Student: The target is bacterial dihydrofolate reductase type 2: MERSSNEVSNPVAGNFVFPSNATFGMGDRVRKKSGAAWQGQIVGWYCTNLTPEGYAVESEAHPGSVQIYPVAALERIN

The starting nanobody, numbered sequentially, is: QVQLQESGGGLVQAGGSLRLSCAASGSLGSSYAAGWYRQAPGKEREFVAGIDPDGDTYYADSVKGRFTISRDNDTVYLQMNSLKPEDTAVYYCAAVALVDVRLPEVYEYWGQGTQVTVSS

In silico complex, binder last:
């Protein structure tokens, strides 16, 4: 058992199985609520101590470009 | 693998200012969010300020207008103005970085914390 006193390094593997109470689902079209624009489809979900509910969003304008955001930064669009 | 280290804490009188720094030991990559959290004795750790991969910033209501988060490459800062005794806490830097865009995978990093003490 290996111990690190100050480091939290916990890979959150990309997983396409979202929890039943997730705000967004795989493929949902979302955008940032404010600030710099980012818009596209949900391609992943993550949960960390820093970000209890977060999502990876692939840009519809630039396929392959992915950014991560907490749920509070995002809104669904149609 | 990547380690975060806070600096800039200390003792300051109410109304004063401090600037905290958070340095990463390696690259956090092209897509990361970072933030500052604080924990006072006997209390839960609470969010203070965050900056997303685009550079947009977010603040807890208790610090809006007084604190400013900013970033330069892999160094994150917290400028704290108009400090109050209730800001006394250990301040932690944290980051969530996207490692593999295709899966996707993220890693979370935390620093050891730096003490901020605001005397009346």
């Amino acid at each position: 058992m290996e111990r690190s006193s100050n480091e939290v390094s916990n890979p959150v593997a990309g997983n396409f199985v979202f929890p039943s109470n997730a705000t967004f689902g795989m493929g949902d079209r979302v955008r940032k609520k404010s600030g710099a624009a980012w818009q596209g489809q949900i391609v992943g979900w993550y949960c960390t101590n820093l970000t209890p509910e977060g999502y990876a969003v692939e840009s519809e304008a630039h396929p392959g470009s992915v950014q991560i955001y907490p749920v509070a930064a995002l809104e669904r669009i149609n | 693998q990547v380690q975060l280290q806070e600096s800039g804490g200390g003792l300051v009188q109410a109304g004063g200012s401090l600037r905290l720094s958070c340095a990463a030991s390696g690259s956090l990559g092209s897509s990361y969010a970072a933030g500052w959290y604080r924990q006072a004795p006997g209390k839960e750790r609470e969010f203070v300020a965050g900056i997303d991969p685009d550079g947009d910033t977010y603040y807890a209501d208790s610090v809006k207008g007084r604190f400013t988060i900013s970033r330069d490459n892999d160094t994150v800062y917290l400028q704290m103005n108009s400090l109050k005794p209730e800001d006394t806490a250990v301040y932690y830097c944290a980051a969530v970085a996207l490692v593999d865009v295709r899966l996707p995978e993220v890693y979370e990093y935390w620093g050891q914390g730096t003490q901020v003490t605001v005397s009346s």

Tutor: Every structure and outcome here comes from computational prediction, and none is measured in an assay.

Student: The first candidate is D54K/E105L/E108M. Binder D54 forms a salt bridge with target K32, E105 grazes target A13, and E108 hydrogen-bonds to target T48 and N49. Does it bind better or worse?

Tutor: Worse; predicted binding drops, and no reliable pose emerges. Placing lysine beside target K32 could turn attraction into repulsion, though the mutations are not separated.

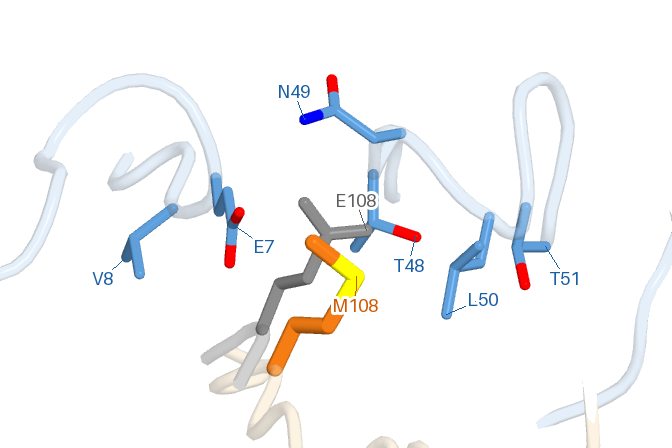
E108M near target T48, N49 and L50, with the old side chain gray, the new one orange and target residues blue. The close-ups each come from a single predicted structure, whose polar contacts are dashed; the text goes by what most predictions agree on, which may be fewer bonds.

Student: What does S30N/D52Y/E105I do to the strength of the complex? Binder D52 also pairs with target K32, while S30 and E105 only brush the target.

Tutor: It weakens the predicted complex and leaves the pose uncertain. Tyrosine cannot replace that charge pairing, which may contribute.

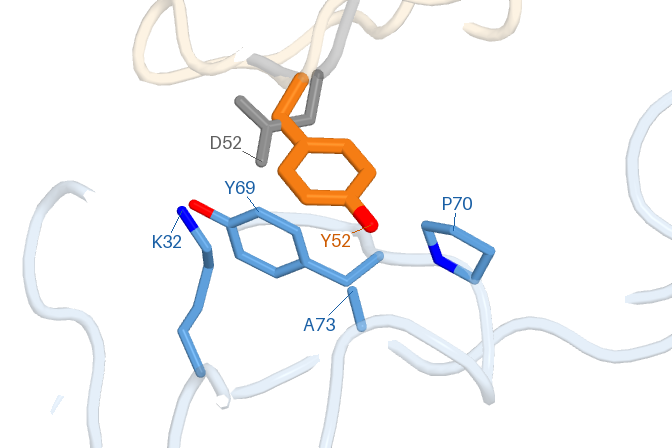
D52Y near target K32, Y69 and P70.

Student: Does S30P alone undermine the running best? The serine just skims target Q67.

Tutor: No, it keeps pace in the prediction, though without a dependable pose. The serine probably contributes little, and the starting design stays.

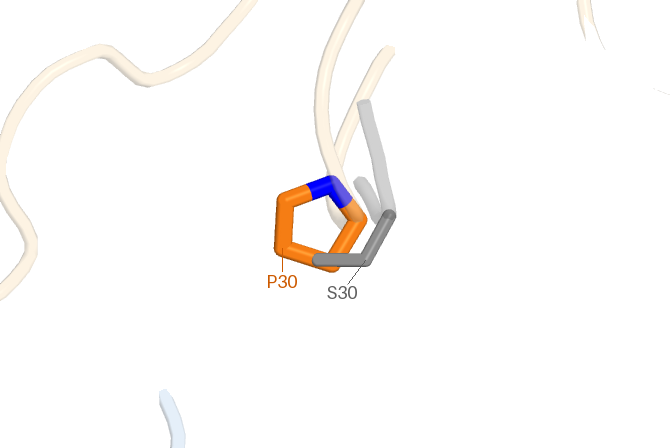
S30P, with no target residue close enough to draw.

Student: How does D52P/V106K/E108F affect the bound state? Besides changing D52 and E108, it replaces a CDR3 valine nestled against target Y46 and I68.

Tutor: The modelled bound state is destabilised, with no trustworthy pose. Removing polar contacts and pushing a charge into a hydrophobic patch could both cost something.

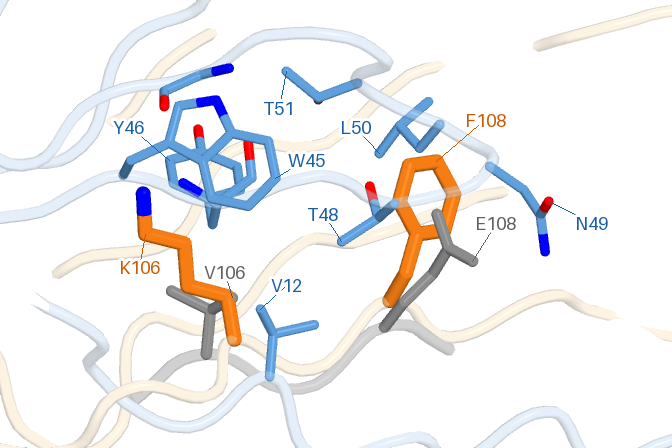
E108F and V106K, laid onto the earlier design's pose, near target Y46, T48 and L50.

Student: Would Y107R compromise the binder's hold? This CDR3 tyrosine rests against target P11.

Tutor: Unlikely; the predicted hold tightens greatly, making this the running best. The arginine lies against target V8 instead. A long, flexible, charged side chain may suit the target's N-terminal stretch, but that contact hardly explains so large a gain.

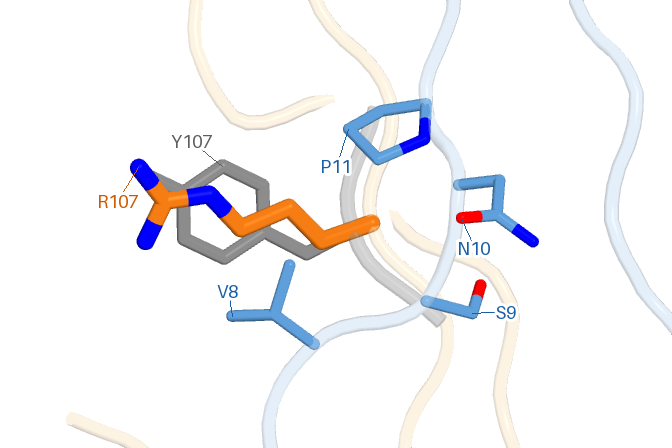
Y107R near target V8, S9, N10 and P11.

Student: With R107 carried forward, does A33E/V96L/V106I bind better or worse? Binder A33 has no lasting contact, V96 touches target Y46 and L50, and V106 touches target Y46 and I68.

Tutor: Far worse, by prediction. E33 hydrogen-bonds to target Y46 and T51, and both larger hydrophobic residues keep their partners, but R107 loses target V8. The extra bulk may fit poorly despite the added bonds.

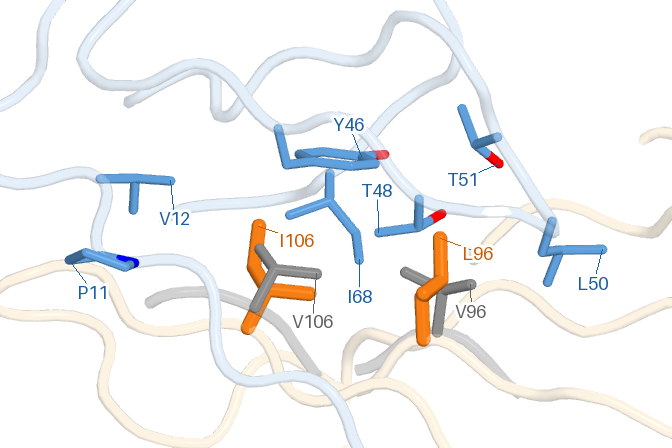
V96L and V106I near target Y46, L50 and I68.

Student: What does V101S/P104V/E108D do to the complex? Binder V101 meets target V66, P104 sits against target V43, G44 and A56, and E108 grips the target's T48–L50 loop.

Tutor: Nothing notable to its predicted strength, so the running best stays. The pose shifts: S101 loses steady contact, V104 reaches target N15 and F16, and D108 keeps the loop hydrogen bonds. Gains and losses may cancel.

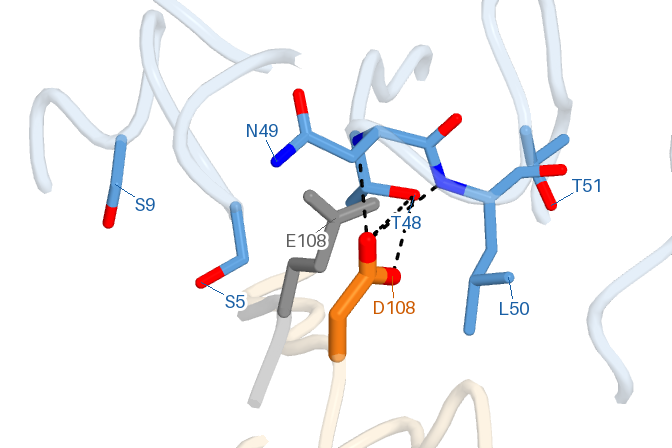
E108D near target T48, N49 and L50.

Student: Does R107L, replacing the arginine against target V8, undermine the running best?

Tutor: Yes, it undermines predicted binding. Leucine finds no stable contact, suggesting that reach or polarity matters more here than hydrophobicity.

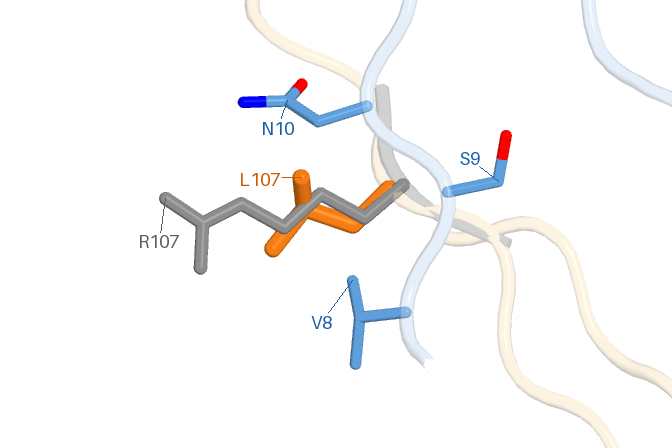
R107L near target V8, S9 and N10.

Student: How does S31D/L103Y/E105Y affect the bound state? Binder S31 hydrogen-bonds to target Q67 and the I68 backbone, L103 makes a backbone bond with target N15, and E105 has no steady partner.

Tutor: It is strongly destabilised in the model, and the pose becomes unreliable. Aspartate may disrupt the serine's bonding, or two new rings may crowd CDR3.

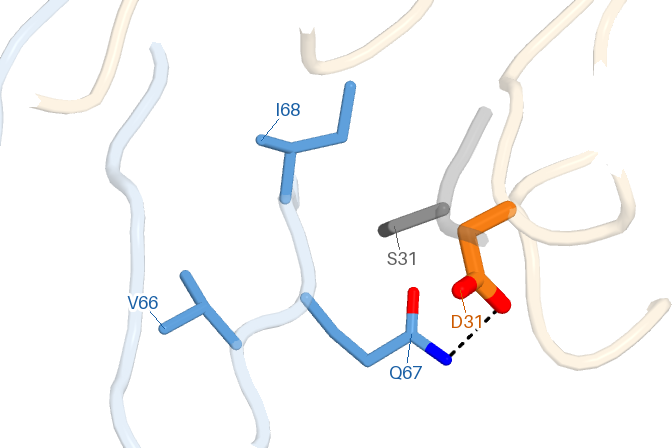
S31D near target V66, Q67 and I68.

Student: Would S30T/S31V/P104F compromise the hold? It changes both CDR1 serines near target Q67 and the proline against target V43.

Tutor: Yes, the predicted hold loosens. V31 touches target Q67 and I68 without hydrogen bonding, and F104 spreads from target A13 to W45. The pose shifts and binder V106 loses target I68, so the ring may gain contact at its neighbour's expense.

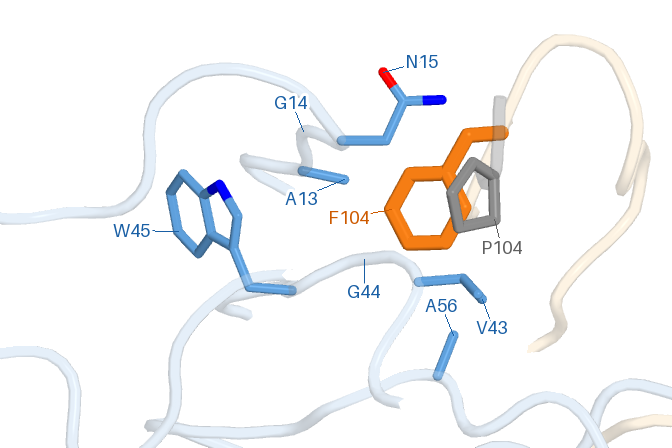
P104F near target G14, G44, W45 and A56.

Student: Is D52S/D56W/A94K better or worse? Both CDR2 aspartates pair with target K32, and A94 lightly touches target L50.

Tutor: Far worse; predicted binding drops and no convincing pose remains. Two salt bridges are removed and a charge is introduced near a leucine, and either could hurt.

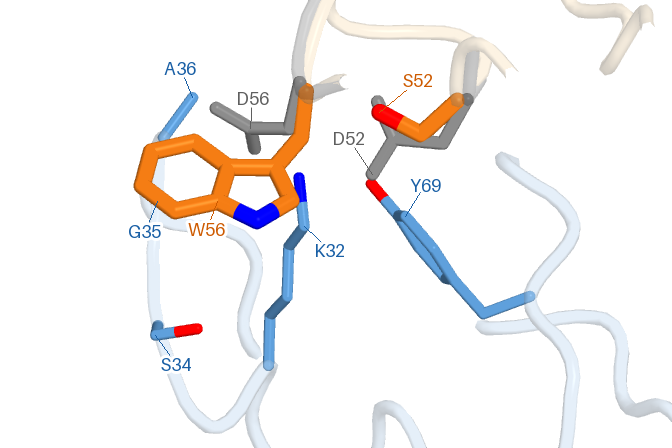
D56W and D52S, laid onto the earlier design's pose, near target K32, G35 and A36.

Student: What does D54M/E105A/E108Q do to the complex? Binder D54 bonds to target K32 and Y69, E105 is free, and E108 holds the target's T48 loop.

Tutor: It weakens it in the prediction. Q108 keeps the loop hydrogen bonds, whereas M54 swaps its polar bonds for packing with target A36, W38 and Q67. Binder S31 also loses its Q67 bond. I suspect the missing aspartate most.

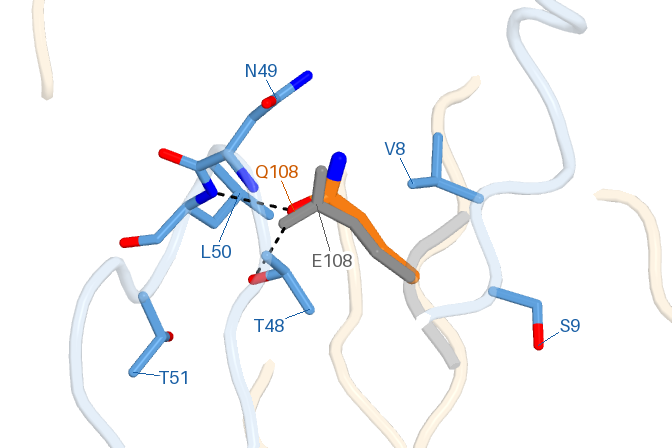
E108Q near target T48, N49 and L50.

Student: Does A33E alone undermine the running best? The alanine has no regular partner.

Tutor: No, predicted binding keeps pace, and the mutation is not carried forward. E33 bonds to the hydroxyl-bearing target residues Y46 and T51, but binder P53 and D56 lose contacts, perhaps offsetting that.

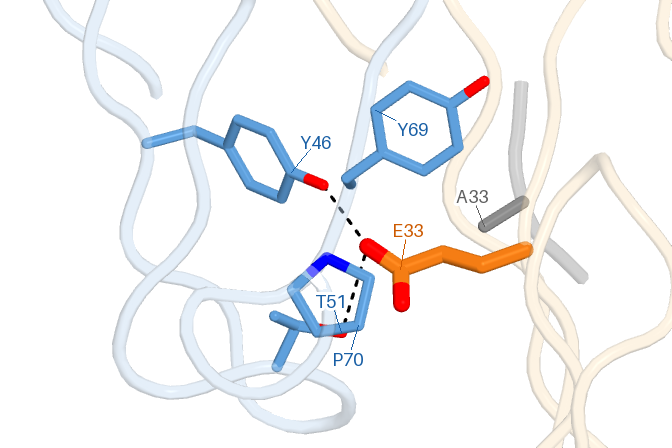
A33E near target Y46 and T51.

Student: How does A33E/V101S/E108D affect the bound state? Again, A33 is unengaged, V101 meets target V66, and E108 holds the target's T48 loop.

Tutor: The modelled bound state is greatly stabilised, and this becomes the running best. E33 bonds to target Y46 and T51, S101 stays against V66, and D108 bonds to the N49 backbone. Binder framework residues Y37 and R45 now meet target N49, and F47 meets L50. Perhaps the shorter acid lets that loop settle against the framework while E33 anchors it. Each mutation has appeared in a neutral candidate, so the credit belongs to the combination.

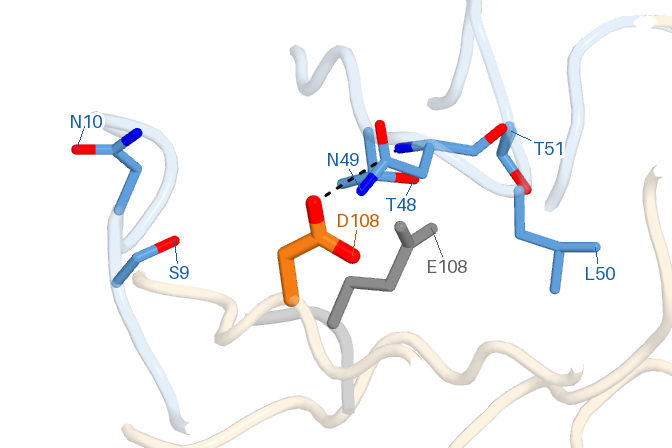
E108D near target T48, N49, L50 and T51.

Student: Building on that, would S31T/V96Y/Y109R compromise the hold? Binder S31 bonds to target Q67, V96 fits against target Y46, T48 and I68, and Y109 touches target V8.

Tutor: Yes, severely, in the prediction, with no credible pose. Tyrosine may be too large for the valine's space, though the other mutations could share the blame.

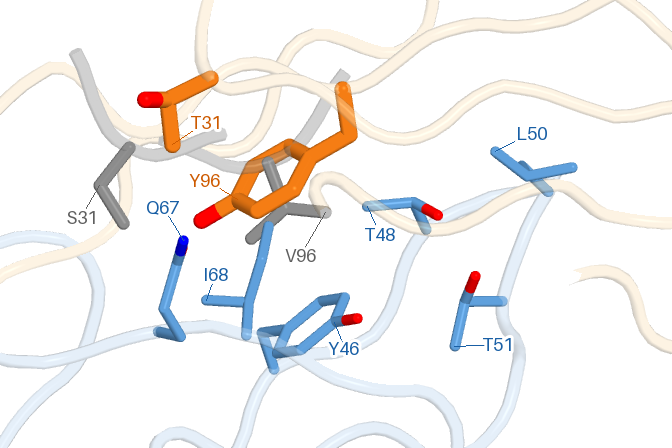
V96Y and S31T near target Y46, T48, Q67 and I68.

Student: Is L98Y better or worse? This CDR3 leucine lies against target V66 and I68.

Tutor: Far worse; predicted binding falls sharply. Tyrosine touches the same pair, but binder E33 loses packing with target Y46, P53 loses target Q67, and L4 loses its backbone bond to target N6. The larger, polar-tipped ring probably disturbs the fit more widely.

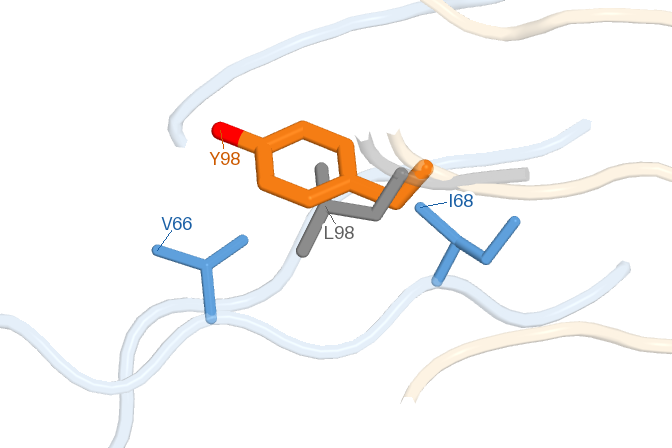
L98Y near target V66 and I68.

Student: What does L103P/P104N/R107Y do to the complex? Binder P104 bonds through its backbone to target G14 and contacts V43, G44 and A56, while L103 and R107 touch the target only faintly.

Tutor: It greatly weakens the predicted complex. P103 reaches target V43 and Y107 returns to P11, but N104 merely grazes A13. Losing the proline's seat is a plausible cause, alongside reversing the earlier arginine mutation.

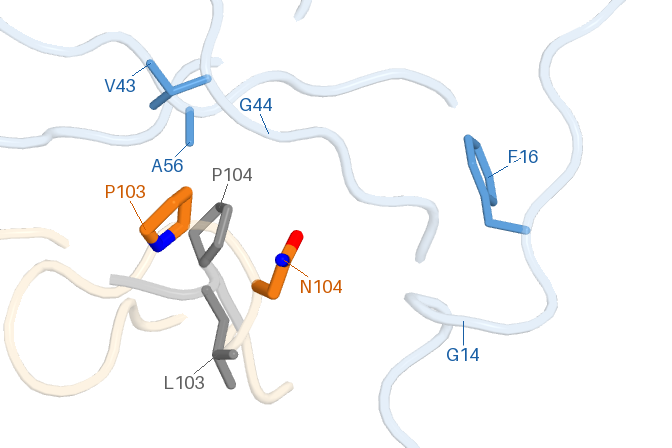
P104N and L103P near target G14, V43, G44 and A56.

Student: Does R107N/D108S/Y109F undermine the running best? Binder R107 skims target V8 and P11, D108 bonds to the target's N49 backbone, and Y109 touches V8.

Tutor: No, it keeps pace in the prediction, so the running best stays. N107 brushes target N10, S108 retains T48, and F109 has no persistent contact. Binder Y37 gains a hydrogen bond to target N49, possibly compensating for the one lost at position 108.

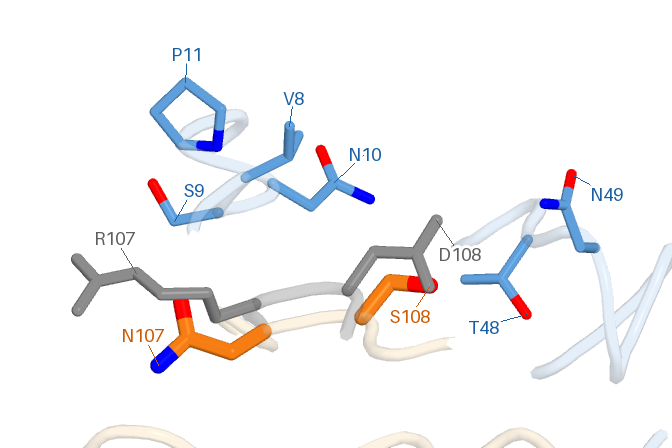
D108S and R107N near target V8, N10, T48 and N49.

Student: Which design is best overall?

Tutor: The one carrying A33E/V101S/Y107R/E108D, predicted to bind far better than the start, with a confidently modelled interface: QVQLQESGGGLVQAGGSLRLSCAASGSLGSSYEAGWYRQAPGKEREFVAGIDPDGDTYYADSVKGRFTISRDNDTVYLQMNSLKPEDTAVYYCAAVALVDSRLPEVRDYWGQGTQVTVSS

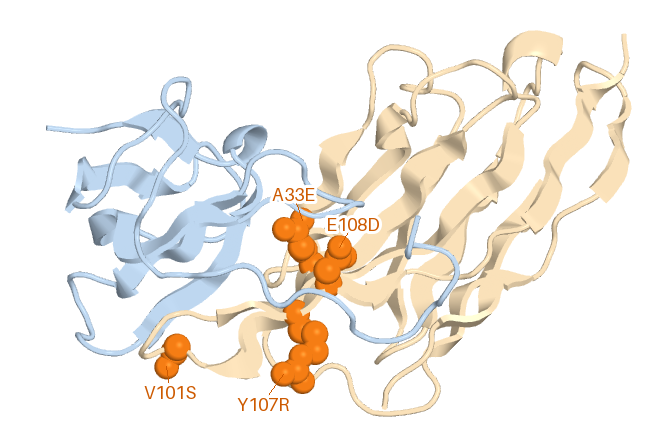
The final complex, with the target pale blue, the binder pale orange and side chains that differ from the start as orange spheres.

Student: What does this target want from a binder?

Tutor: The predictions favor aspartates at binder positions 52, 54 and 56 around target K32. Every candidate replacing one fares worse, although always with other mutations present. They also favor modest aliphatic side chains, V96, L98 and V106, over the target's Y46, V66 and I68 patch, with P104 seated near target G44 and S31 bonding to target Q67.

Around the target's T48–T51 loop, they favor E33 and a short polar residue at 108, with the gain seen when E33, S101 and D108 come together. At 107, arginine outperforms tyrosine and leucine, though asparagine is tolerated in one combination.

Avoid stripping the CDR2 acids or enlarging the hydrophobic core residues, most clearly L98. Added contacts alone do not ensure better predicted binding, and a mutation that is neutral alone may still belong in a stronger combination.